User: The target is 4-oxalocrotonate tautomerase from Actinomycetes: MIVDCFAGRSVDAKRRLYREITERLEVLGIPADHVTVIVRDIPAASWGIRGGQAACDVDLGFTVDV
The starting binder is a nanobody: QVQLVESGGGLVQAGGSLRLSCTASGYISSDSVYAWYRQAPGKERELVAAIFWDGYTNYADSVKGRFTISRDNTKNTVSLQMDSLKPEDTAVYYCNALGFSHLYFGLEDFWGQGTQVTVSS

Structure prediction before any mutation:
Amino acid sequence: MIVDCFAGRSVDAKRRLYREITERLEVLGIPADHVTVIVRDIPAASWGIRGGQAACDVDLGFTVDV
Amino acid sequence: QVQLVESGGGLVQAGGSLRLSCTASGYISSDSVYAWYRQAPGKERELVAAIFWDGYTNYADSVKGRFTISRDNTKNTVSLQMDSLKPEDTAVYYCNALGFSHLYFGLEDFWGQGTQVTVSS
């Protein structure tokens, strides 16, 4: 499983994500060790959003560095 | 915005077959999981089948050997082939997609509105 996210997420936020993924997949009857999760931290400048704007130039409405 | 639309439900006699289809409009992450759930009147919604992005599948014991889940990533479509149908399979069937949300940095569920399957004896 490959996850693209805005750079700046804390290690603790990533740990919560890994746990959430594992718990949810167990509900679907899929073994926890079936899945490897790779998080790719992508700088905001490398996201084209909202009609061709760089994400670093727009108000995202949330904080990334948590 | 992602929308899931189910089709292929209907009335069928016991022992018959139906093929449910669900098409996603909009973006869902490539590492998504599709599932079919069902809910009979007066009962809780139950998992019927799930399919991973790599093709790994899981089935409820009650449908193993009779139902087959499949996905076509080029069309963003998930299907449920239902063979040897029984009256006990009568329910509303819901398509579900589980994907990653960049906005919330977490998992996000999408649900269809449901399609009725009725199996007469």
């Amino acid at each position: 499983m490959i996850v693209d996210c805005f750079a700046g997420r804390s290690v603790d936020a990533k740990r919560r994500l890994y746990r959430e993924i594992t718990e949810r997949l167990e509900v679907l009857g899929i073994p926890a060790d079936h899945v490897t999760v790779i998080v790719r931290d992508i700088p905001a400048a490398s996201w084209g959003i909202r009609g061709g704007q760089a994400a670093c130039d727009v108000d995202l409405g949330f904080t990334v560095d948590v | 915005q992602v929308q899931l639309v189910e089709s292929g439900g209907g009335l069928v006699q016991a022992g018959g077959s139906l093929r449910l289809s669900c098409t996603a409009s909009g973006y869902i992450s490539s590492d998504s999981v599709y599932a079919w759930y069902r809910q009979a009147p007066g009962k809780e919604r139950e998992l019927v089948a799930a399919i991973f992005w790599d093709g790994y599948t899981n089935y409820a014991d009650s449908v193993k050997g009779r139902f087959t889940i499949s996905r076509d990533n080029t069309k963003n479509t998930v299907s449920l082939q239902m063979d040897s149908l029984k009256p006990e399979d009568t329910a509303v069937y819901y398509c579900n997609a589980l994907g990653f949300s960049h906005l919330y940095f977490g998992l996000e569920d999408f649900w269809g509105q449901g399609t009725q399957v009725t199996v007469s004896s």
Where does it sit?

Expert: Its CDR3 lies across the target's first strand, around V3 and C5, and the helix carrying L17 and R24. CDR1 touches target M1, while CDR2 covers target L25 to V35. Numbering is sequential along each chain, not an antibody scheme. All structures and binding effects here are computed predictions, not laboratory measurements.

User: Is V33Y likely to strengthen binding?

Expert: No, it is predicted to be neutral. In CDR1, valine rests against target L28, and tyrosine also reaches target L25. The ring fits without clear benefit, so the starting design remains the running best.

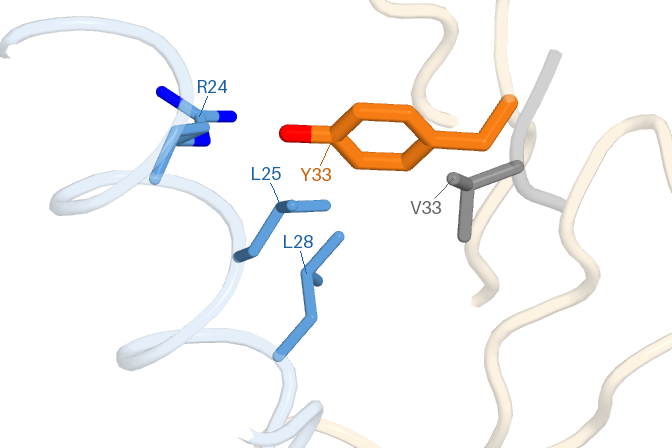
V33Y beside target R24, L25 and L28, with the old side chain gray, the new one orange and target residues blue. Dashes in these pictures mark polar contacts in a single prediction; the description keeps to bonds found in a majority of the models.

User: Would A35F/L98D/H102R leave binding unaffected?

Expert: No, predicted binding drops. Originally, binder A35 grazes target L28, L98 lies against target R24, and H102 meets target D4 and W47. The mutant cannot be placed reliably, and no single mutation can be blamed.

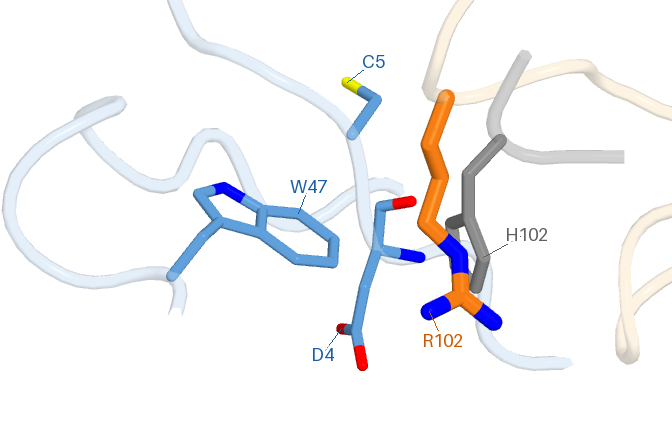
H102R with target D4, C5 and W47.

User: Does D31M/F105I/L107Y disrupt association?

Expert: Yes, the model weakens it and finds no dependable pose. Binder D31 starts beside target M1, F105 among target C5, R9, A13, K14 and L17, and L107 against target E20, I21 and R24. Reshaping those CDR3 side chains may spoil their fit, but the effects are inseparable.

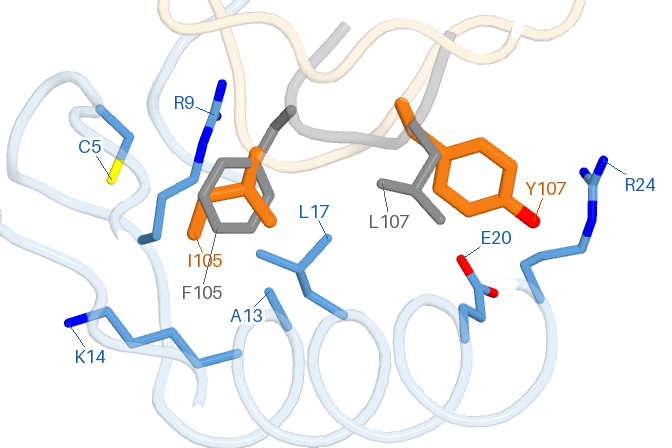
F105I and L107Y with target C5, R9, L17, E20 and R24.

User: Is H102K likely to improve binding?

Expert: No, it is probably neutral. In CDR3, lysine keeps histidine's contact with target W47 but loses its packing and backbone hydrogen bond at target D4. Binder D54 and Y56 also release target H34. The mutation is not kept.

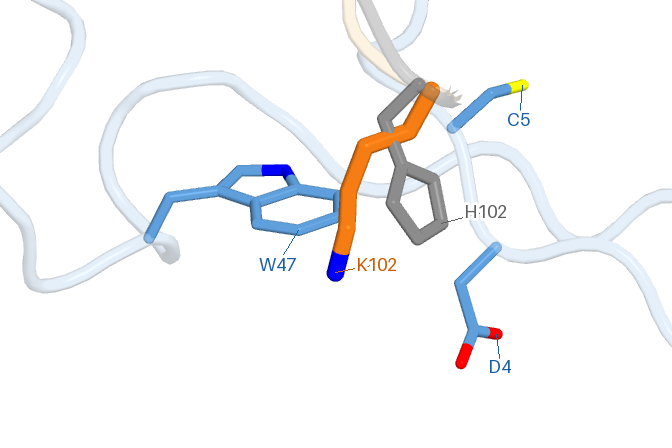
H102K with target D4, C5 and W47.

User: Is it true that D31N leaves binding unchanged?

Expert: Yes, essentially, in the prediction. The CDR1 aspartate touches target M1 and hydrogen-bonds to the backbone of target I2. Asparagine removes the charge, but its pose is too uncertain to interpret, and the running best stands.

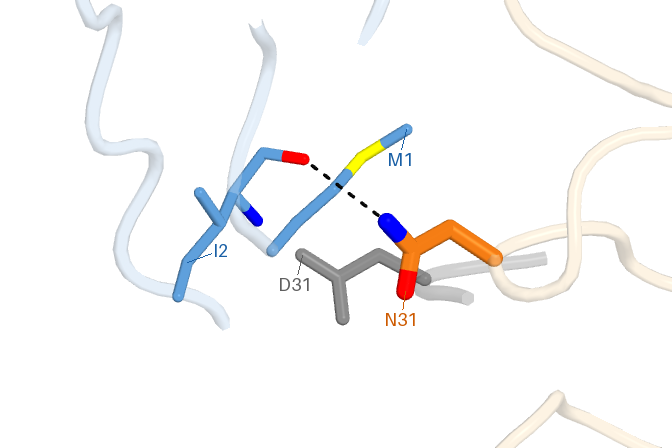
D31N with target M1 and I2.

User: Does D54F interfere with association?

Expert: No, association is predicted to be unaffected. CDR2 trades a hydrogen bond to target H34 for ring packing on target I30, while neighboring contacts shift. Gains and losses may cancel, and aspartate stays.

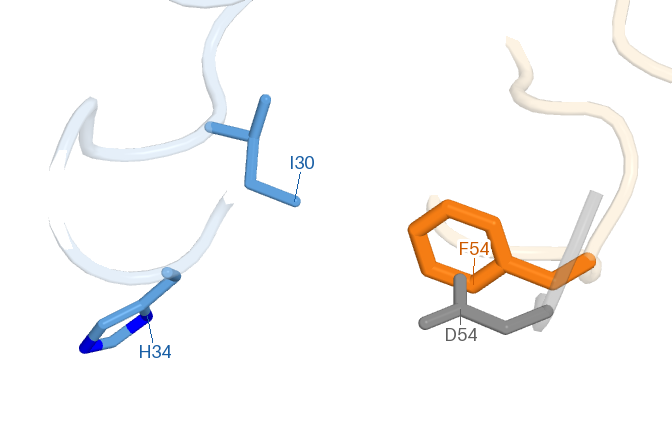
D54F with target I30 and H34.

User: Is D31F likely to strengthen binding?

Expert: Yes, likely, and it becomes the running best. Aspartate's contacts with target M1 and I2 vanish, and phenylalanine finds no stable partner. Binder V33 gains target I30, but W53 loses target V35 and H102 loses target D4. These contacts do not explain the improvement.

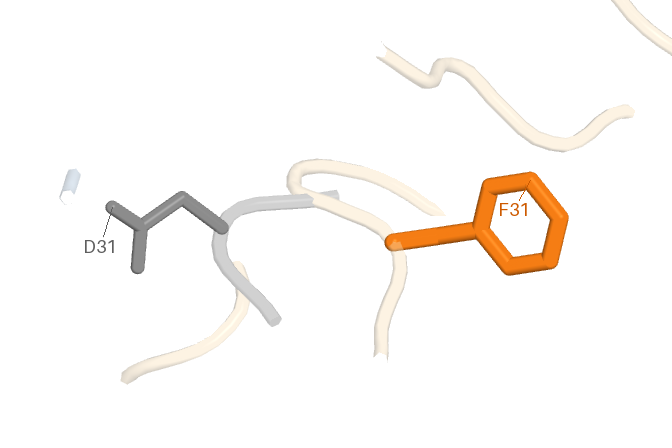
D31F, with the old binder laid onto the new pose and no target residue close enough to draw.

User: Would D109N leave binding as it is?

Expert: No, predicted binding falls, so aspartate stays. This CDR3 residue forms a salt bridge with target R24, which neutral asparagine only brushes. Their shapes are similar, suggesting that the charge matters.

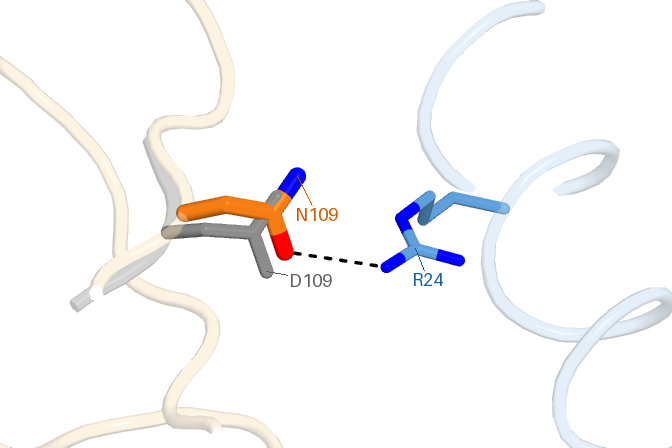
D109N with target R24.

User: Does F100Y disrupt association?

Expert: No, it is predicted to promote association, giving a new running best. The CDR3 ring still sits on target V3 and L17, and tyrosine adds a hydrogen bond to the backbone of target D4. Its hydroxyl plausibly satisfies a polar group beside the hydrophobic patch.

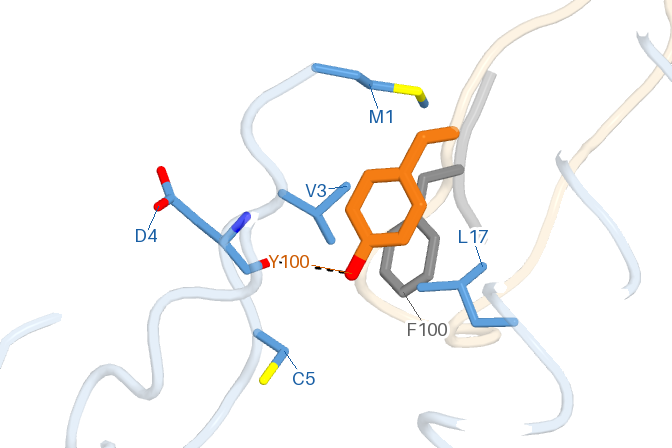
F100Y with target V3, D4, C5 and L17.

User: Is L103F likely to tighten binding?

Expert: No, it is probably neutral and is not kept. Either CDR3 residue leans on target F62 and hydrogen-bonds through its backbone to target R9, so the ring finds nothing new.

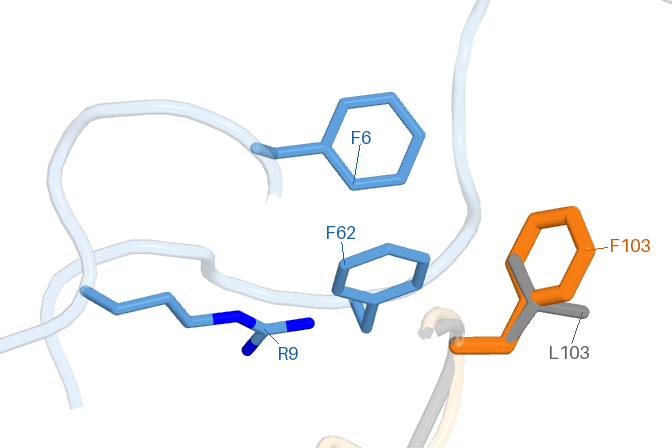
L103F with target F6, R9 and F62.

User: Is binding indifferent to L107F?

Expert: No, predicted binding drops sharply. The CDR3 leucine nestles against target E20, I21 and R24, with its backbone hydrogen-bonded to E20. Phenylalanine yields no reliable pose, perhaps because the ring is too bulky against this helix. Leucine stays.

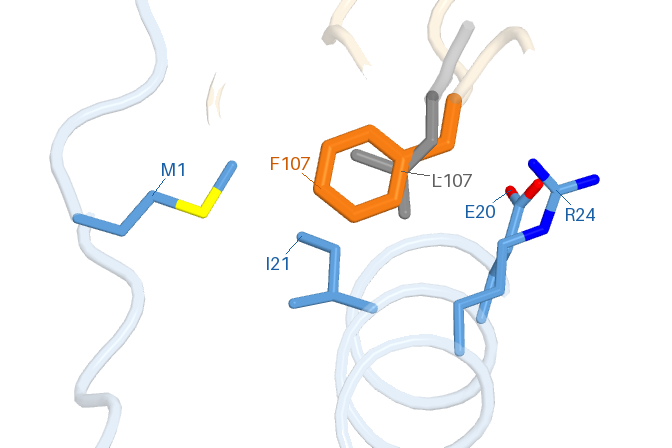
L107F with target E20, I21 and R24.

User: Does H102P/L103F/Y104L hinder association?

Expert: No, modelled association improves, and this becomes the running best. Proline keeps histidine's contact with target W47 and backbone hydrogen bond to target R9, but loses target F6. Binder F103 now packs against target F6 and I49 as well as F62, though without its own bond to R9 in this model. Neither residue at binder position 104 makes lasting contact. Since L103F alone is neutral, the gain seems to need its companions, perhaps through proline shaping the loop.

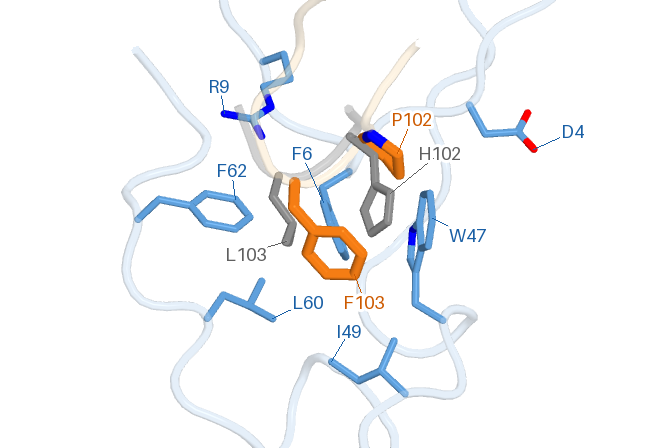
H102P and L103F with target F6, R9, W47, I49 and F62.

User: Is A50Q/N96D/D109W likely to strengthen binding?

Expert: No, it probably weakens it greatly, and no trustworthy pose emerges. Beforehand, binder A50 sits against target L28, N96 skims target R24, and D109 pairs with that arginine. Losing the salt bridge may contribute, as with D109N, and glutamine may crowd the target leucine.

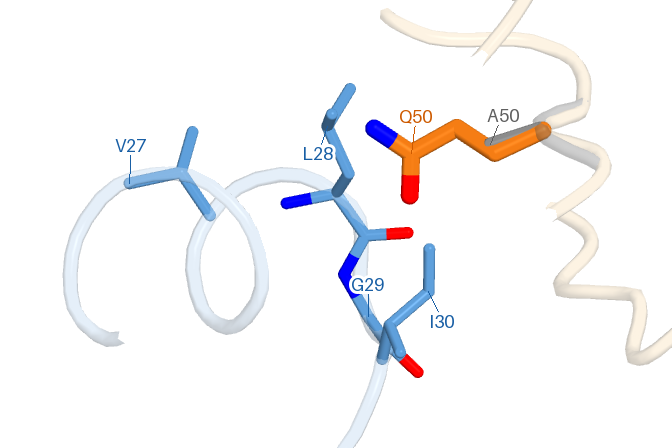
A50Q, with the variant laid onto the earlier design's pose, near target V27, L28, G29 and I30.

User: Would Y100F/F103L/F105G leave binding unaffected?

Expert: No, predicted binding falls steeply. Binder F100 loses the hydrogen bond to target D4, and L103 keeps target F6 and F62 but swaps I49 for L60. Glycine gives up most of binder F105's packing, only grazing target R9 and L17. That emptied space is a plausible cause, though the mutations act together.

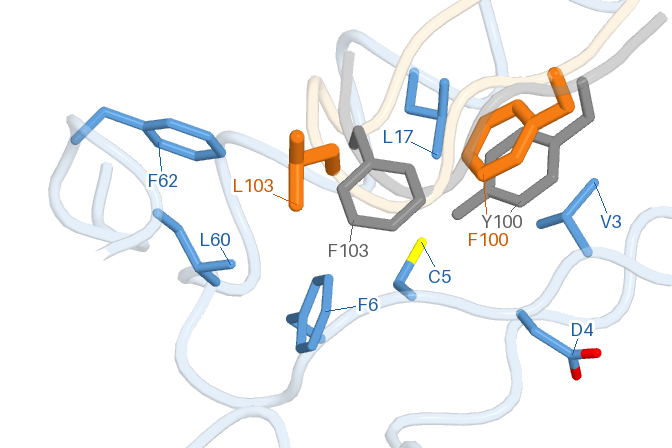
Y100F and F103L with target V3, D4, F6, L17, L60 and F62.

User: Does I28L/S32T/F52D/S101N disrupt association?

Expert: No, predicted association improves, making this the running best. In CDR2, F52D gives up packing on target L25, I30, H34 and V35 and takes over binder D54's hydrogen bond to H34. The new binder L28, T32 and N101 make no persistent contact, whereas S32 brushes target M1. Meanwhile, binder F31 settles onto target M1, V3 and I21. That packing may help, but no single mutation can take the credit.

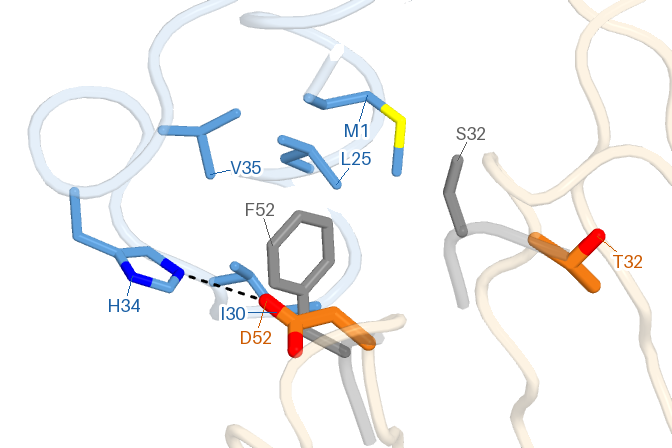
F52D and S32T with target M1, L25, I30, H34 and V35.

User: Is Y100F alone likely to improve binding?

Expert: No, it probably weakens it. The ring stays on target V3 and L17, but the hydrogen bond to target D4 disappears, as does binder L107's bond to target E20. This mirrors F100Y and supports a role for the hydroxyl, so tyrosine stays.

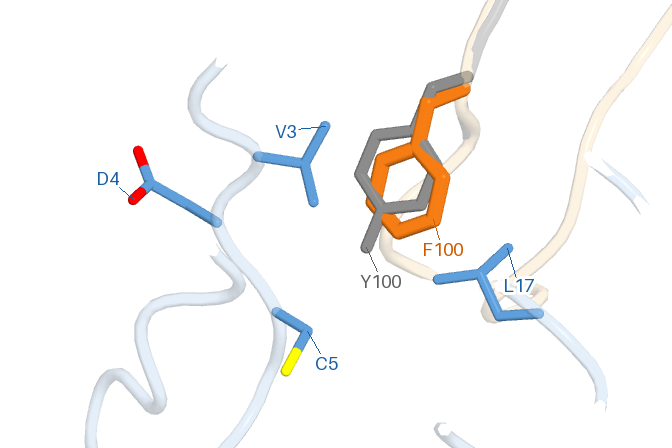
Y100F with target V3, D4, C5 and L17.

User: Is it true that F31M/A50V/Y56R/Y100R leaves binding unchanged?

Expert: No, predicted binding is far weaker, with no credible pose. The mutations replace binder F31 on target M1, V3 and I21, A50 on target L28, Y56 on target I30, P31 and H34, and Y100 on target V3, D4 and L17. Arginines may suit these largely nonpolar surfaces poorly, but the cause is unresolved.

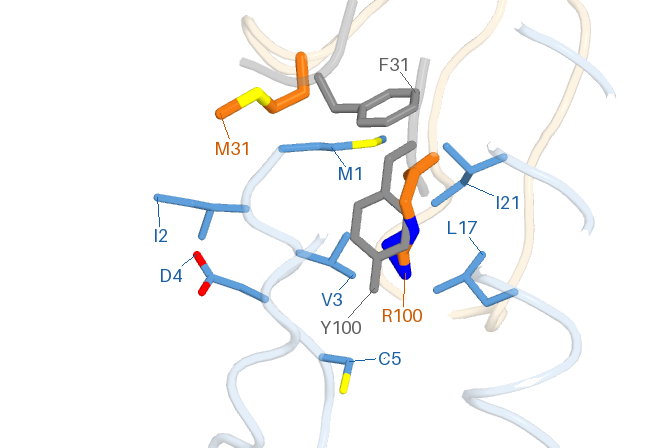
Y100R and F31M with target M1, V3, D4, L17 and I21.

User: Does F105D disrupt association?

Expert: Yes, severely, in the model. Phenylalanine fills a site lined by target C5, R9, A13, K14, L17 and V39. Aspartate keeps only R9, forming a salt bridge, and binder Y100 loses its bond to target D4. The charge pair apparently cannot replace the hydrophobic packing, so phenylalanine stays.

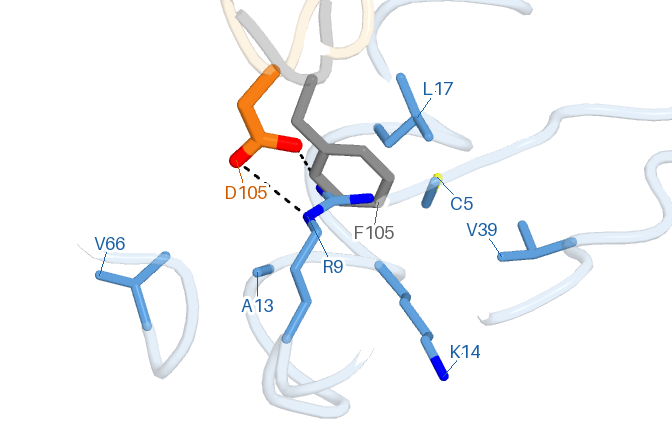
F105D with target C5, R9, A13, K14, L17 and V39.

User: Is F103D likely to strengthen binding?

Expert: No, it probably weakens it greatly. Phenylalanine lies against target F6, I49 and F62, with its backbone bonded to target R9 in the running best. Aspartate holds none of these, and binder F31 and Y100 lose contacts too. This oily patch seems ill suited to a small, charged side chain.

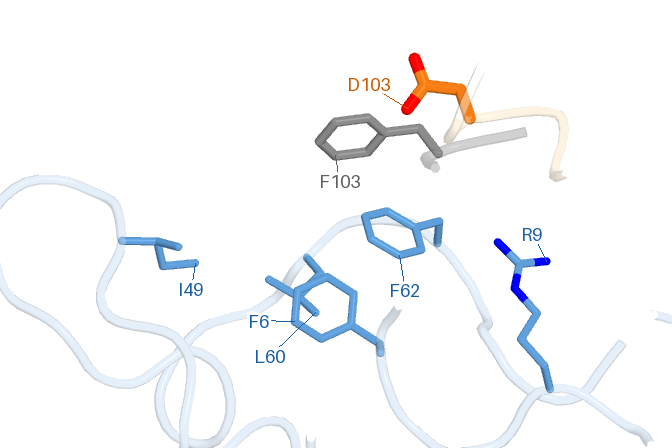
F103D with target F6, R9, I49, L60 and F62.

User: Which design is best overall?

Expert: The one carrying I28L/D31F/S32T/F52D/F100Y/S101N/H102P/L103F/Y104L: QVQLVESGGGLVQAGGSLRLSCTASGYLSSFTVYAWYRQAPGKERELVAAIDWDGYTNYADSVKGRFTISRDNTKNTVSLQMDSLKPEDTAVYYCNALGYNPFLFGLEDFWGQGTQVTVSS
It is predicted to bind far better than the start, with moderate confidence in the modelled interface.

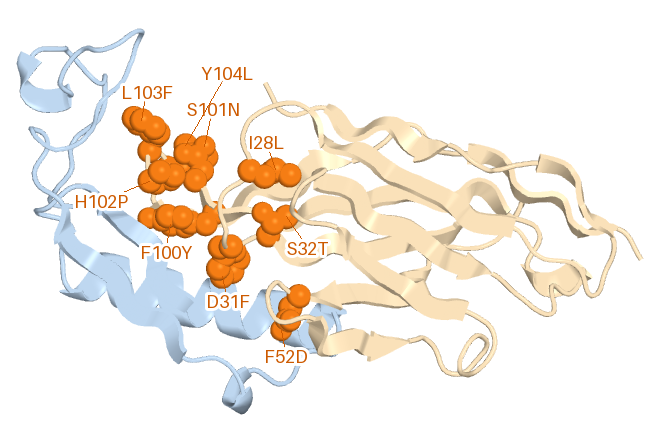
The whole final complex, with the target pale blue, the binder pale orange and side chains differing from the start as orange spheres.

User: What does this target want from a binder?

Expert: The predictions favor a hydrophobic CDR3 with well-placed polar groups. Binder position 105 wants a large nonpolar side chain, here phenylalanine, between target C5 and L17. Position 103 needs a hydrophobe against target F6 and F62. Tyrosine at 100 combines packing with a hydrogen bond to the backbone of target D4, leucine at 107 fits the target helix, and aspartate at 109 pairs with target R24.

Phenylalanine at binder position 31 is favored too, eventually resting on target M1, V3 and I21. Binder P102 and D52 are supported only within combinations, while positions 33 and 54 tolerate the aromatic rings tried.

The predictions argue against aspartate at binder positions 103 or 105, even where a salt bridge forms, and against a bulky ring at 107, removing the hydroxyl at 100 or neutralizing 109.